Nanobody variants against a bacterial blue copper protein

The target is a bacterial blue (type 1) copper domain-containing protein.

Target sequence: MLNRFRAVFVFLVFCGGSLIAAEHEVGQKNKGFTVESLKIKVGDVVSFPNYDTFYHNVYSLSPTKIFDLGSYSQGKTQKVKFEKPGKITVQCAIHPEMKMTIDVQ

Starting nanobody, numbered sequentially along the chain: ELQLVESGGGLVQAGGSLTVSCAASGRTSSINAMAWSRQAPGKERELVAGIASFGITYYADTVKGRFTISRDNAKNTLYLQMNSLKPEDTAMYYCAANHPPPGGKNLSELYWGQGTQVTVSG

Computed backbone of the complex, before any changes:
Amino acid sequence: MLNRFRAVFVFLVFCGGSLIAAEHEVGQKNKGFTVESLKIKVGDVVSFPNYDTFYHNVYSLSPTKIFDLGSYSQGKTQKVKFEKPGKITVQCAIHPEMKMTIDVQ
Amino acid sequence: ELQLVESGGGLVQAGGSLTVSCAASGRTSSINAMAWSRQAPGKERELVAGIASFGITYYADTVKGRFTISRDNAKNTLYLQMNSLKPEDTAMYYCAANHPPPGGKNLSELYWGQGTQVTVSG
Repeated sequence: MLNRFRAVFVFLVFCGGSLIAAEHEVGQKNKGFTVESLKIKVGDVVSFPNYDTFYHNVYSLSPTKIFDLGSYSQGKTQKVKFEKPGKITVQCAIHPEMKMTIDVQ
Repeated sequence: ELQLVESGGGLVQAGGSLTVSCAASGRTSSINAMAWSRQAPGKERELVAGIASFGITYYADTVKGRFTISRDNAKNTLYLQMNSLKPEDTAMYYCAANHPPPGGKNLSELYWGQGTQVTVSG
């Protein structure tokens, strides 16, 4: 019983294979984030390229993930890895009306 | 390498005040956000307060109006002024800073200190 049960669970566990962490893009263009809301998995990375000709910032003070990527000019990109489940509000400190939500599952 | 060292913890009576400090050293020039979190025995670590670019702040509802976060960029030091302390504020208080890894990988990470104990009695 136990050996057959262990063999069945081992088979079922390994049928899915391993996936590498996904990378997602949330651009900054026309004083807005190109994605209003994004659902990702724990371990995924989000990049925040600046497509505008002026500086942008990306920050979060959400309990799930705290970051402030500083201010950066057109064509630059900064990235964040999300390692805990929960919801994060992402904003620009330069343009206070810019915000988007990331839901880490 | 970025290092964070907390200090100023101790024993205080309920209703009292205490300031904890966090000194940052090493690669401090790219720190844009800092925060205080706390962990009481048997509980998950919780964010207490945070500070980001341009002085933008966050406070947990449980500490609003009693705690003040501040940062002295010239000294690379983060402060938490805690007033009207309650026994429920008893916890290990941890400093956190957002810092990218060396070598320009552009992957932001959160660094933690070792903590300072605050005990509120009474």

The structures and effects on binding described here are a model's predictions, presumably reasonable but not measured.

Step 1. The nanobody change G50F, in CDR2, is predicted to weaken binding. Gly50 only grazes target Leu61, whereas phenylalanine packs against Leu61, Ile66 and Phe67. However, binder Leu47 loses target Pro63, and binder Ala52 loses Leu61. The ring probably makes room for itself at its neighbours' expense.

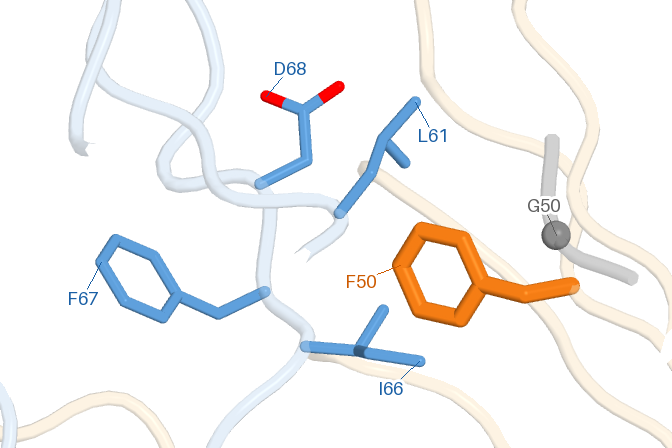
G50F beside target Leu61, Ile66, Phe67 and Asp68, with the old side chain gray, the new one orange and target residues blue. Each close-up shows one of several predicted models, with close polar atoms joined by dashes; only those that persist from model to model count as bonds in the text.

Step 2. With S53K in CDR2 and N98M in CDR3, predicted affinity falls sharply. In the parent sequence, the best design so far, both binder residues hydrogen-bond to target Asp68. The variant cannot be placed reliably on the target, so its contacts offer no explanation.

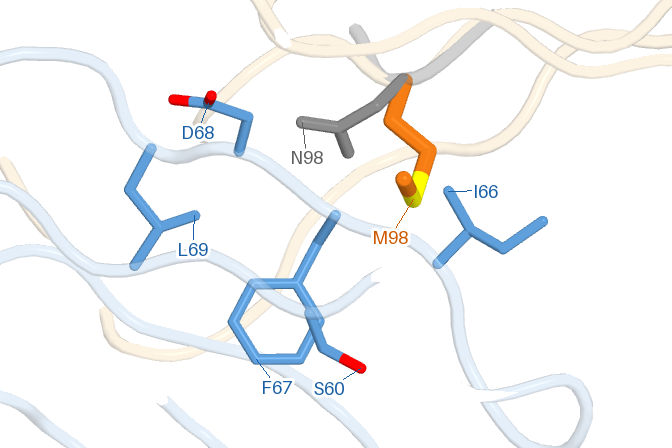
N98M, overlaid on the parent's pose, near target Ile66, Phe67 and Asp68.

Step 3. S53K alone gives weaker predicted binding. Lysine keeps the backbone hydrogen bond to target Asp68 but loses the one made by serine's hydroxyl, and its positive charge apparently does not compensate. The milder loss suggests that N98M added to the damage in step 2.

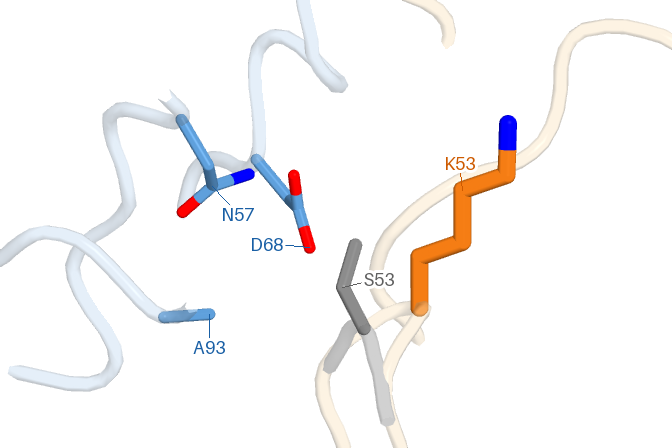
S53K with target Asn57, Asp68 and Ala93.

Step 4. The predicted effect of G50I with S53H is strongly negative. No dependable arrangement of the complex emerges. Both changes enlarge small CDR2 residues facing the target, so crowding is plausible, but neither can be blamed individually.

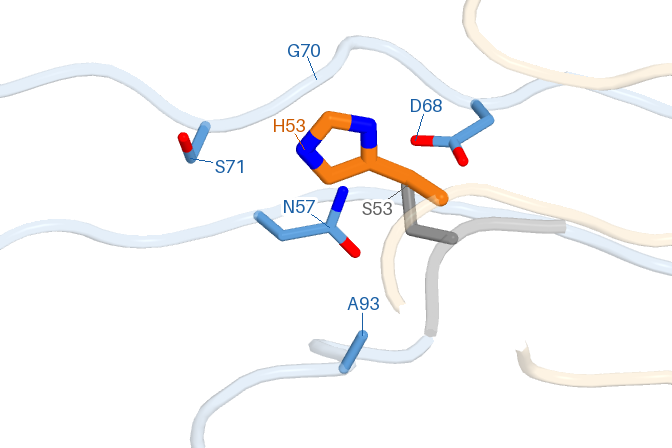
S53H near target Asn57, Asp68 and Ala93.

Step 5. S53Y scores far below the parent sequence. Like lysine, tyrosine retains only the backbone hydrogen bond to target Asp68. This site appears to suit a short hydrogen-bond donor, although the contacts do not explain why tyrosine costs more than lysine.

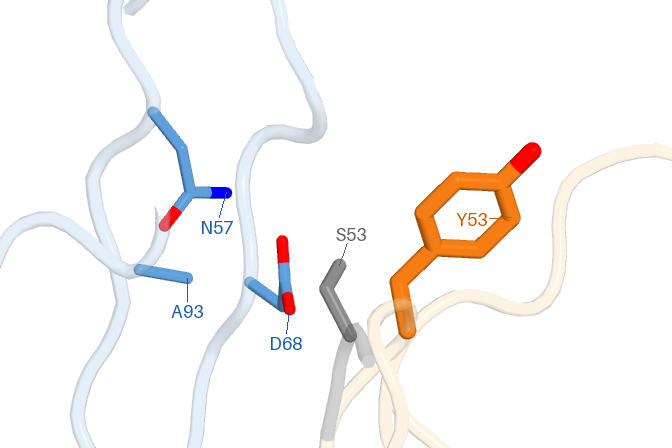
S53Y beside target Asn57, Asp68 and Ala93.

Step 6. Predicted affinity rises with Y58W in CDR2 and P100L in CDR3, and both are carried forward. Trp58 keeps tyrosine's contact with target Leu61 and also reaches Pro63. Leu100 rests against target Leu69, whereas proline had no consistent partner. Added nonpolar contact may explain the gain, but the two contributions cannot be separated.

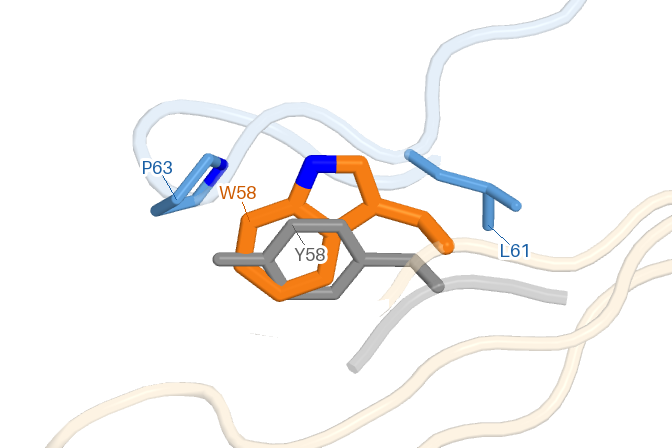
Y58W with target Leu61 and Pro63.

Step 7. N106I, in CDR3, is predicted to strengthen binding and joins the parent sequence. Just before this change, Asn106 hydrogen-bonds to target Gln78. Isoleucine instead lies across the target's strand residues Val45, Lys79, Val80 and Lys81, where valines and the hydrocarbon stems of lysines plausibly offer a nonpolar surface. Binder Leu107 also gains packing against target Phe67 and Leu69 and a backbone hydrogen bond with Lys79.

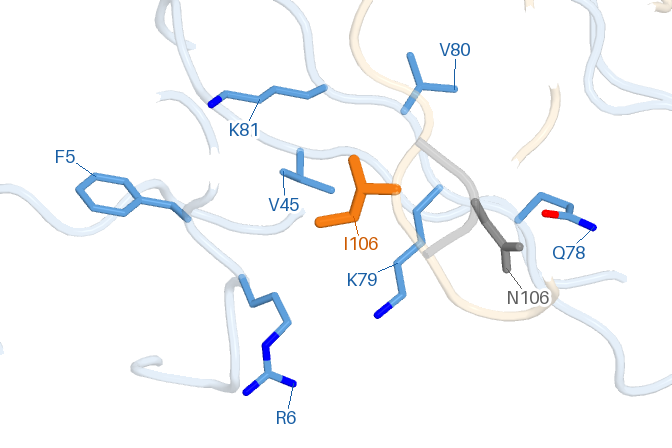
N106I among target Val45, Gln78, Lys79, Val80 and Lys81.

Step 8. N98S leaves predicted affinity about the same and is not kept. Asn98 packs against target Phe67 and bonds to the backbone of Asp68, while serine only brushes this loop. Those asparagine contacts therefore seem dispensable.

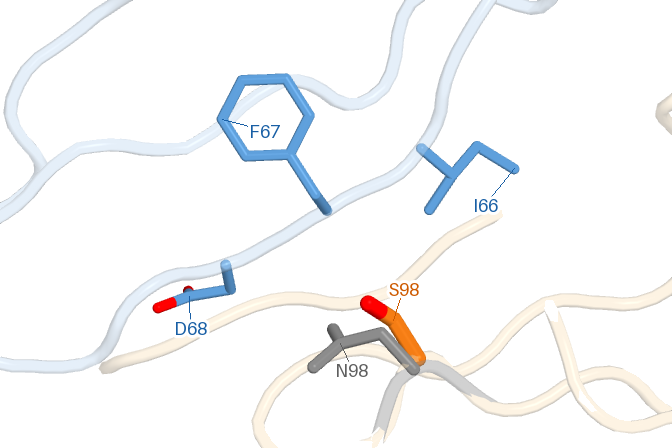
N98S beside target Ile66, Phe67 and Asp68.

Step 9. L100N scores level with the parent sequence, so leucine stays. Asparagine preserves the contact with target Leu69 and bonds to the Asp68 backbone, while binder Asn98 switches from that backbone to those of target Ile66 and Phe67. The rearranged hydrogen bonds bring no evident net benefit.

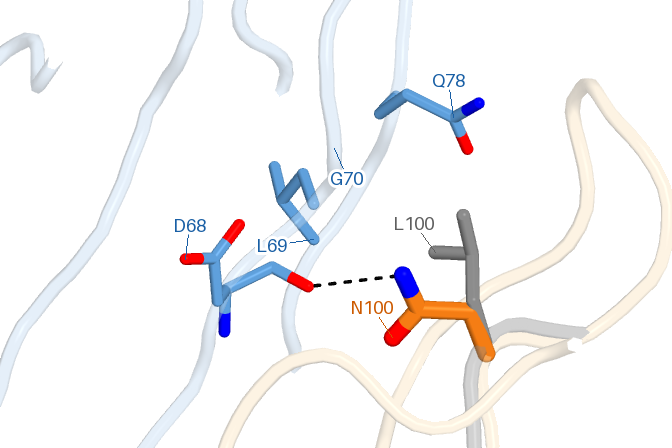
L100N with target Asp68, Leu69, Gly70 and Gln78.

Step 10. With W58K, predicted binding is stronger, and the change is carried forward. Lysine still touches target Leu61 but gives up Pro63. Elsewhere, binder Ala33 gains target Phe67, and binder Asn98 moves its hydrogen bond from the Asp68 backbone to that of Ile66. Binder Glu109 also no longer sits close to target Glu83, so reduced repulsion may contribute to a largely indirect gain.

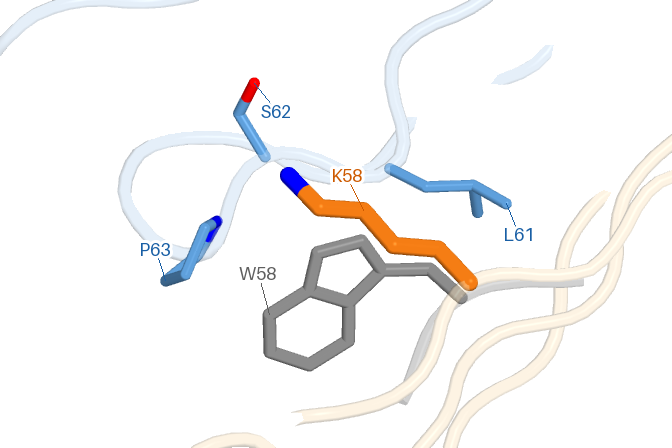
W58K near target Leu61, Ser62 and Pro63.

Step 11. Together, L100S and I106V have little predicted effect, and neither is retained. Ser100 keeps target Leu69, loses Gln78 and adds a hydrogen bond to the Asp68 backbone. Val106 still meets target Lys79 and Lys81 but no longer Val45 or Val80. The changes may each be tolerated or may offset one another.

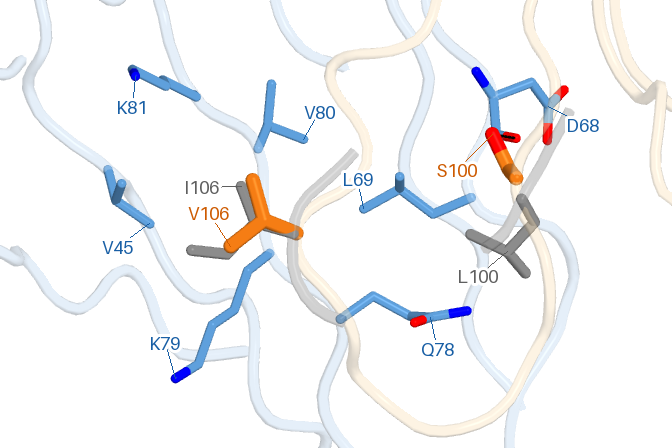
I106V and L100S with target Val45, Asp68, Leu69, Lys79 and Lys81.

Step 12. Predicted affinity holds steady with I106P, and the parent sequence stands. Proline covers target Val45, Lys79 and Val80, missing only Lys81 among isoleucine's partners. Nonpolar contact seems to matter more here than exact shape.

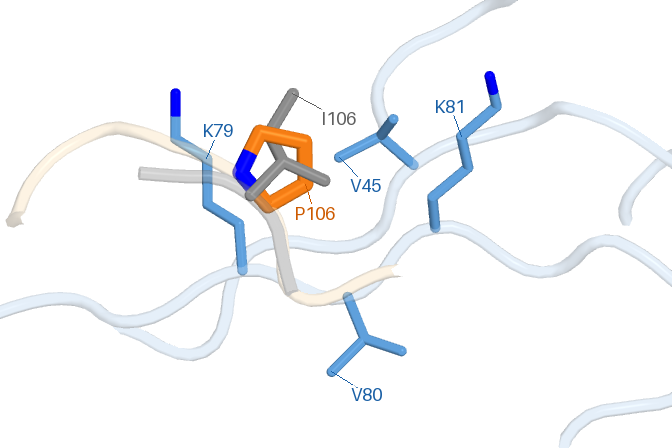
I106P against target Val45, Lys79, Val80 and Lys81.

Step 13. K58Y with L107T is predicted to weaken binding. Tyr58 contacts target Pro63 as well as Leu61. Thr107 loses leucine's packing against target Phe67 and Leu69, along with the backbone hydrogen bond to Lys81. These CDR3 losses are a plausible cause, though the return to tyrosine may also count.

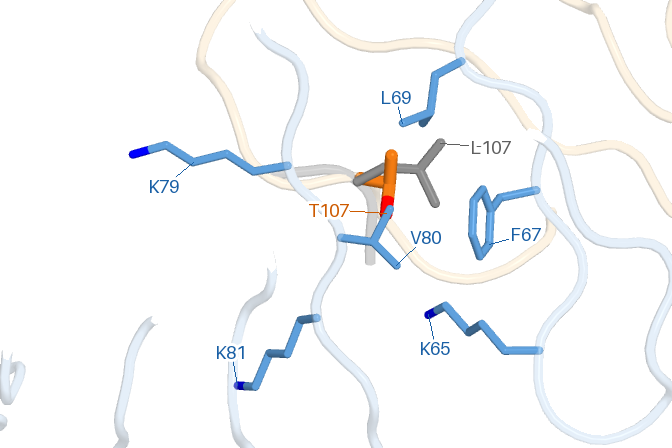
L107T near target Phe67, Leu69, Lys79 and Lys81.

Step 14. Predicted affinity falls steeply when A33G, in CDR1, accompanies N98G. Both positions stop packing against target Phe67, and the hydrogen bond from binder Asn98 to the target's Ile66 backbone disappears. Glycines may also loosen the binder's loops. Serine was tolerated at position 98, but that does not establish which glycine is responsible.

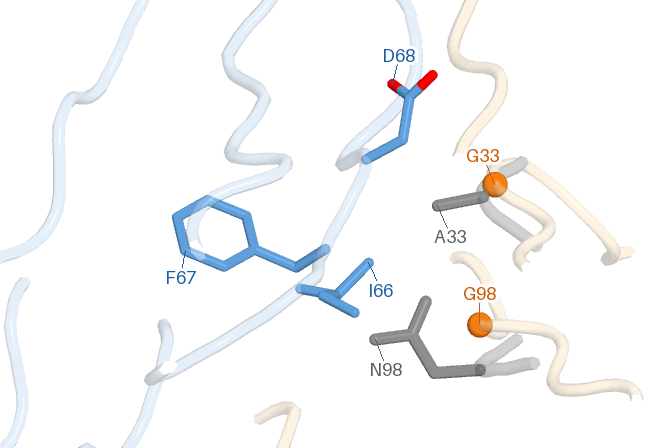
A33G and N98G beside target Ile66, Phe67 and Asp68.

Step 15. The predicted effect of S108D, in CDR3, is neutral, and serine remains. Aspartate keeps the backbone hydrogen bond to target Lys65 but replaces serine's bond to Glu83 with a close approach of negative charges. New packing against target Lys81 may balance that cost.

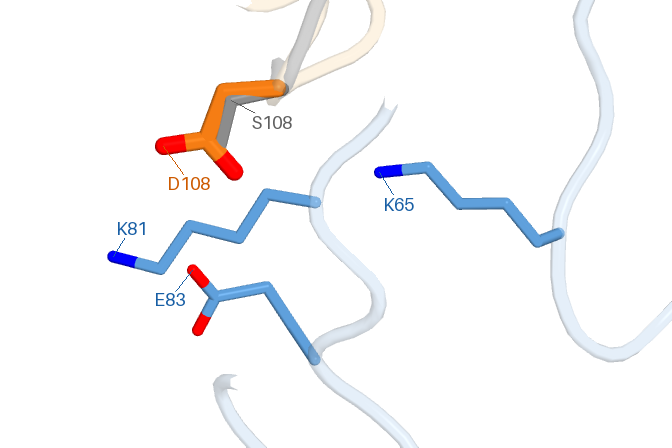
S108D with target Lys65, Lys81 and Glu83.

Step 16. N98D scores about even with the parent sequence and is set aside. Aspartate bonds to the backbone of target Asp68 rather than Ile66 and loses the Phe67 contact. As with serine, a small polar residue seems sufficient.

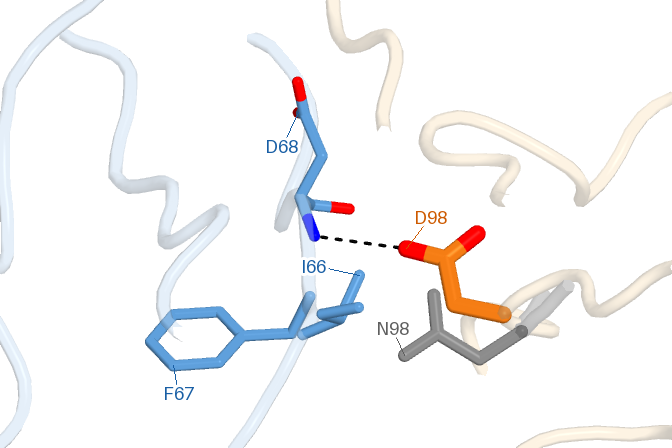
N98D near target Ile66, Phe67 and Asp68.

Step 17. Combining N98D with I106Y leaves predicted binding essentially unchanged, so neither is adopted. Asp98 again bonds to the target's Asp68 backbone, and Tyr106 covers the same strand residues as isoleucine. Since N98D alone was neutral, this surface appears to accept an aromatic ring too.

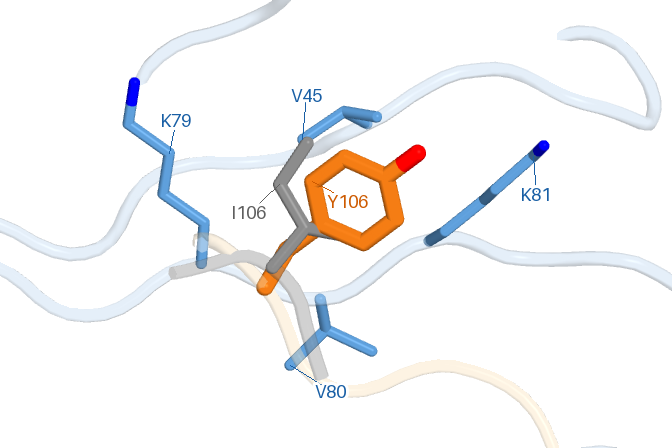
I106Y against target Val45, Lys79, Val80 and Lys81.

Step 18. The pair I51M and L107Y has a negative predicted effect. Binder position 51, in CDR2, only skims target Leu61 with either residue. Tyr107 keeps leucine's contacts and adds target Val80, while binder Glu109 approaches target Glu83. That like-charge pairing also occurs in neutral variants, so the contacts do not clearly explain the loss.

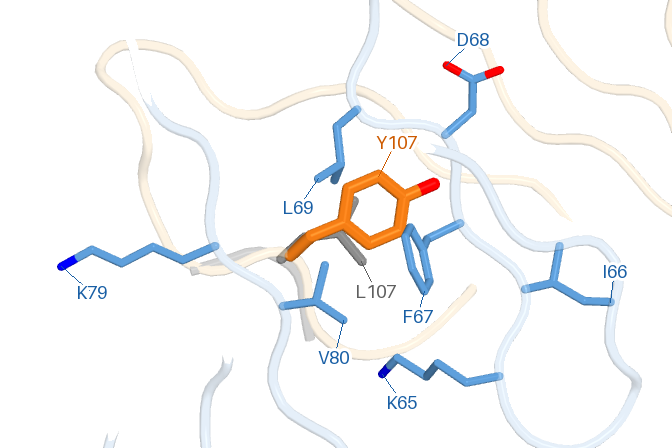
L107Y among target Phe67, Leu69, Lys79 and Val80.

Step 19. With I106Q, predicted affinity falls. Glutamine finds no lasting contact with the strands that isoleucine covered, and binder Leu107 shifts from target Phe67 toward Lys79 and Val80. Taken with asparagine's earlier showing, this suggests that polar amides suit the patch poorly.

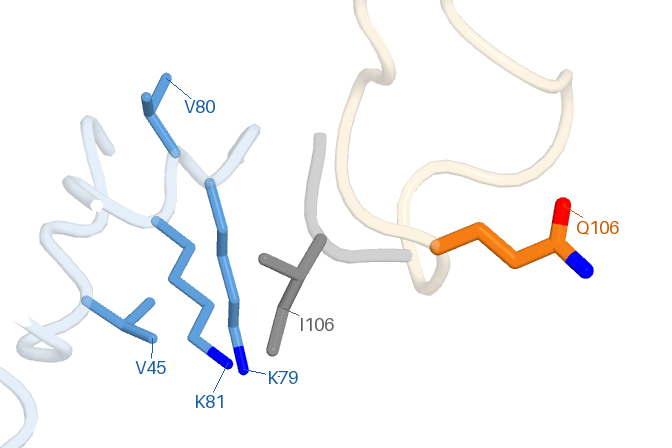
I106Q near target Val45, Lys79, Val80 and Lys81.

The best design overall is the parent sequence established in step 10. It carries Y58K, P100L and N106I relative to the start, its predicted binding is far stronger, and its interface is modelled with confidence.

Final sequence: ELQLVESGGGLVQAGGSLTVSCAASGRTSSINAMAWSRQAPGKERELVAGIASFGITKYADTVKGRFTISRDNAKNTLYLQMNSLKPEDTAMYYCAANHLPPGGKILSELYWGQGTQVTVSG

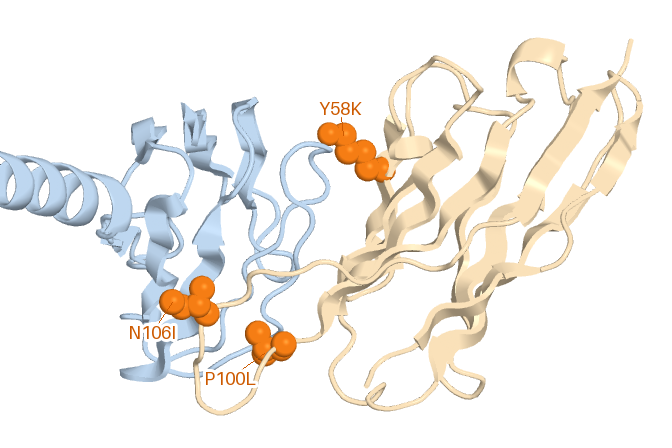
The final complex, with the target pale blue, the binder pale orange and the side chains changed by Y58K, P100L and N106I as orange spheres.

Against this target, the predictions favor a CDR3 that lays nonpolar side chains along the target's strands. Binder position 106 should cover the patch formed by target Val45 and Lys79 to Lys81. Isoleucine serves, as does proline, and valine and tyrosine are tolerated in paired changes, while asparagine and glutamine are best avoided. Binder Leu107 combines backbone hydrogen bonds to the strand with packing against target Phe67 and Leu69. Both variants replacing it score lower, though each carries a second change.

Along the target's loops, the predictions favor keeping binder Gly50 small and retaining Ser53 for its hydrogen bond to target Asp68, with no bulky residues at either site. Lysine is preferred to tryptophan at binder position 58, beside target Leu61. Binder Asn32, Leu47, Ala52, Phe54 and Ile56 also line the interface, but their preferences are untested.

There is more freedom at binder position 98, which accepts small polar residues, at 100, which accepts leucine or a small polar residue, and at 108, which accepts serine or aspartate. Even so, the predictions argue against methionine at 98, at least alongside Lys53, and against reducing both Ala33 and Asn98 to glycine beside target Phe67.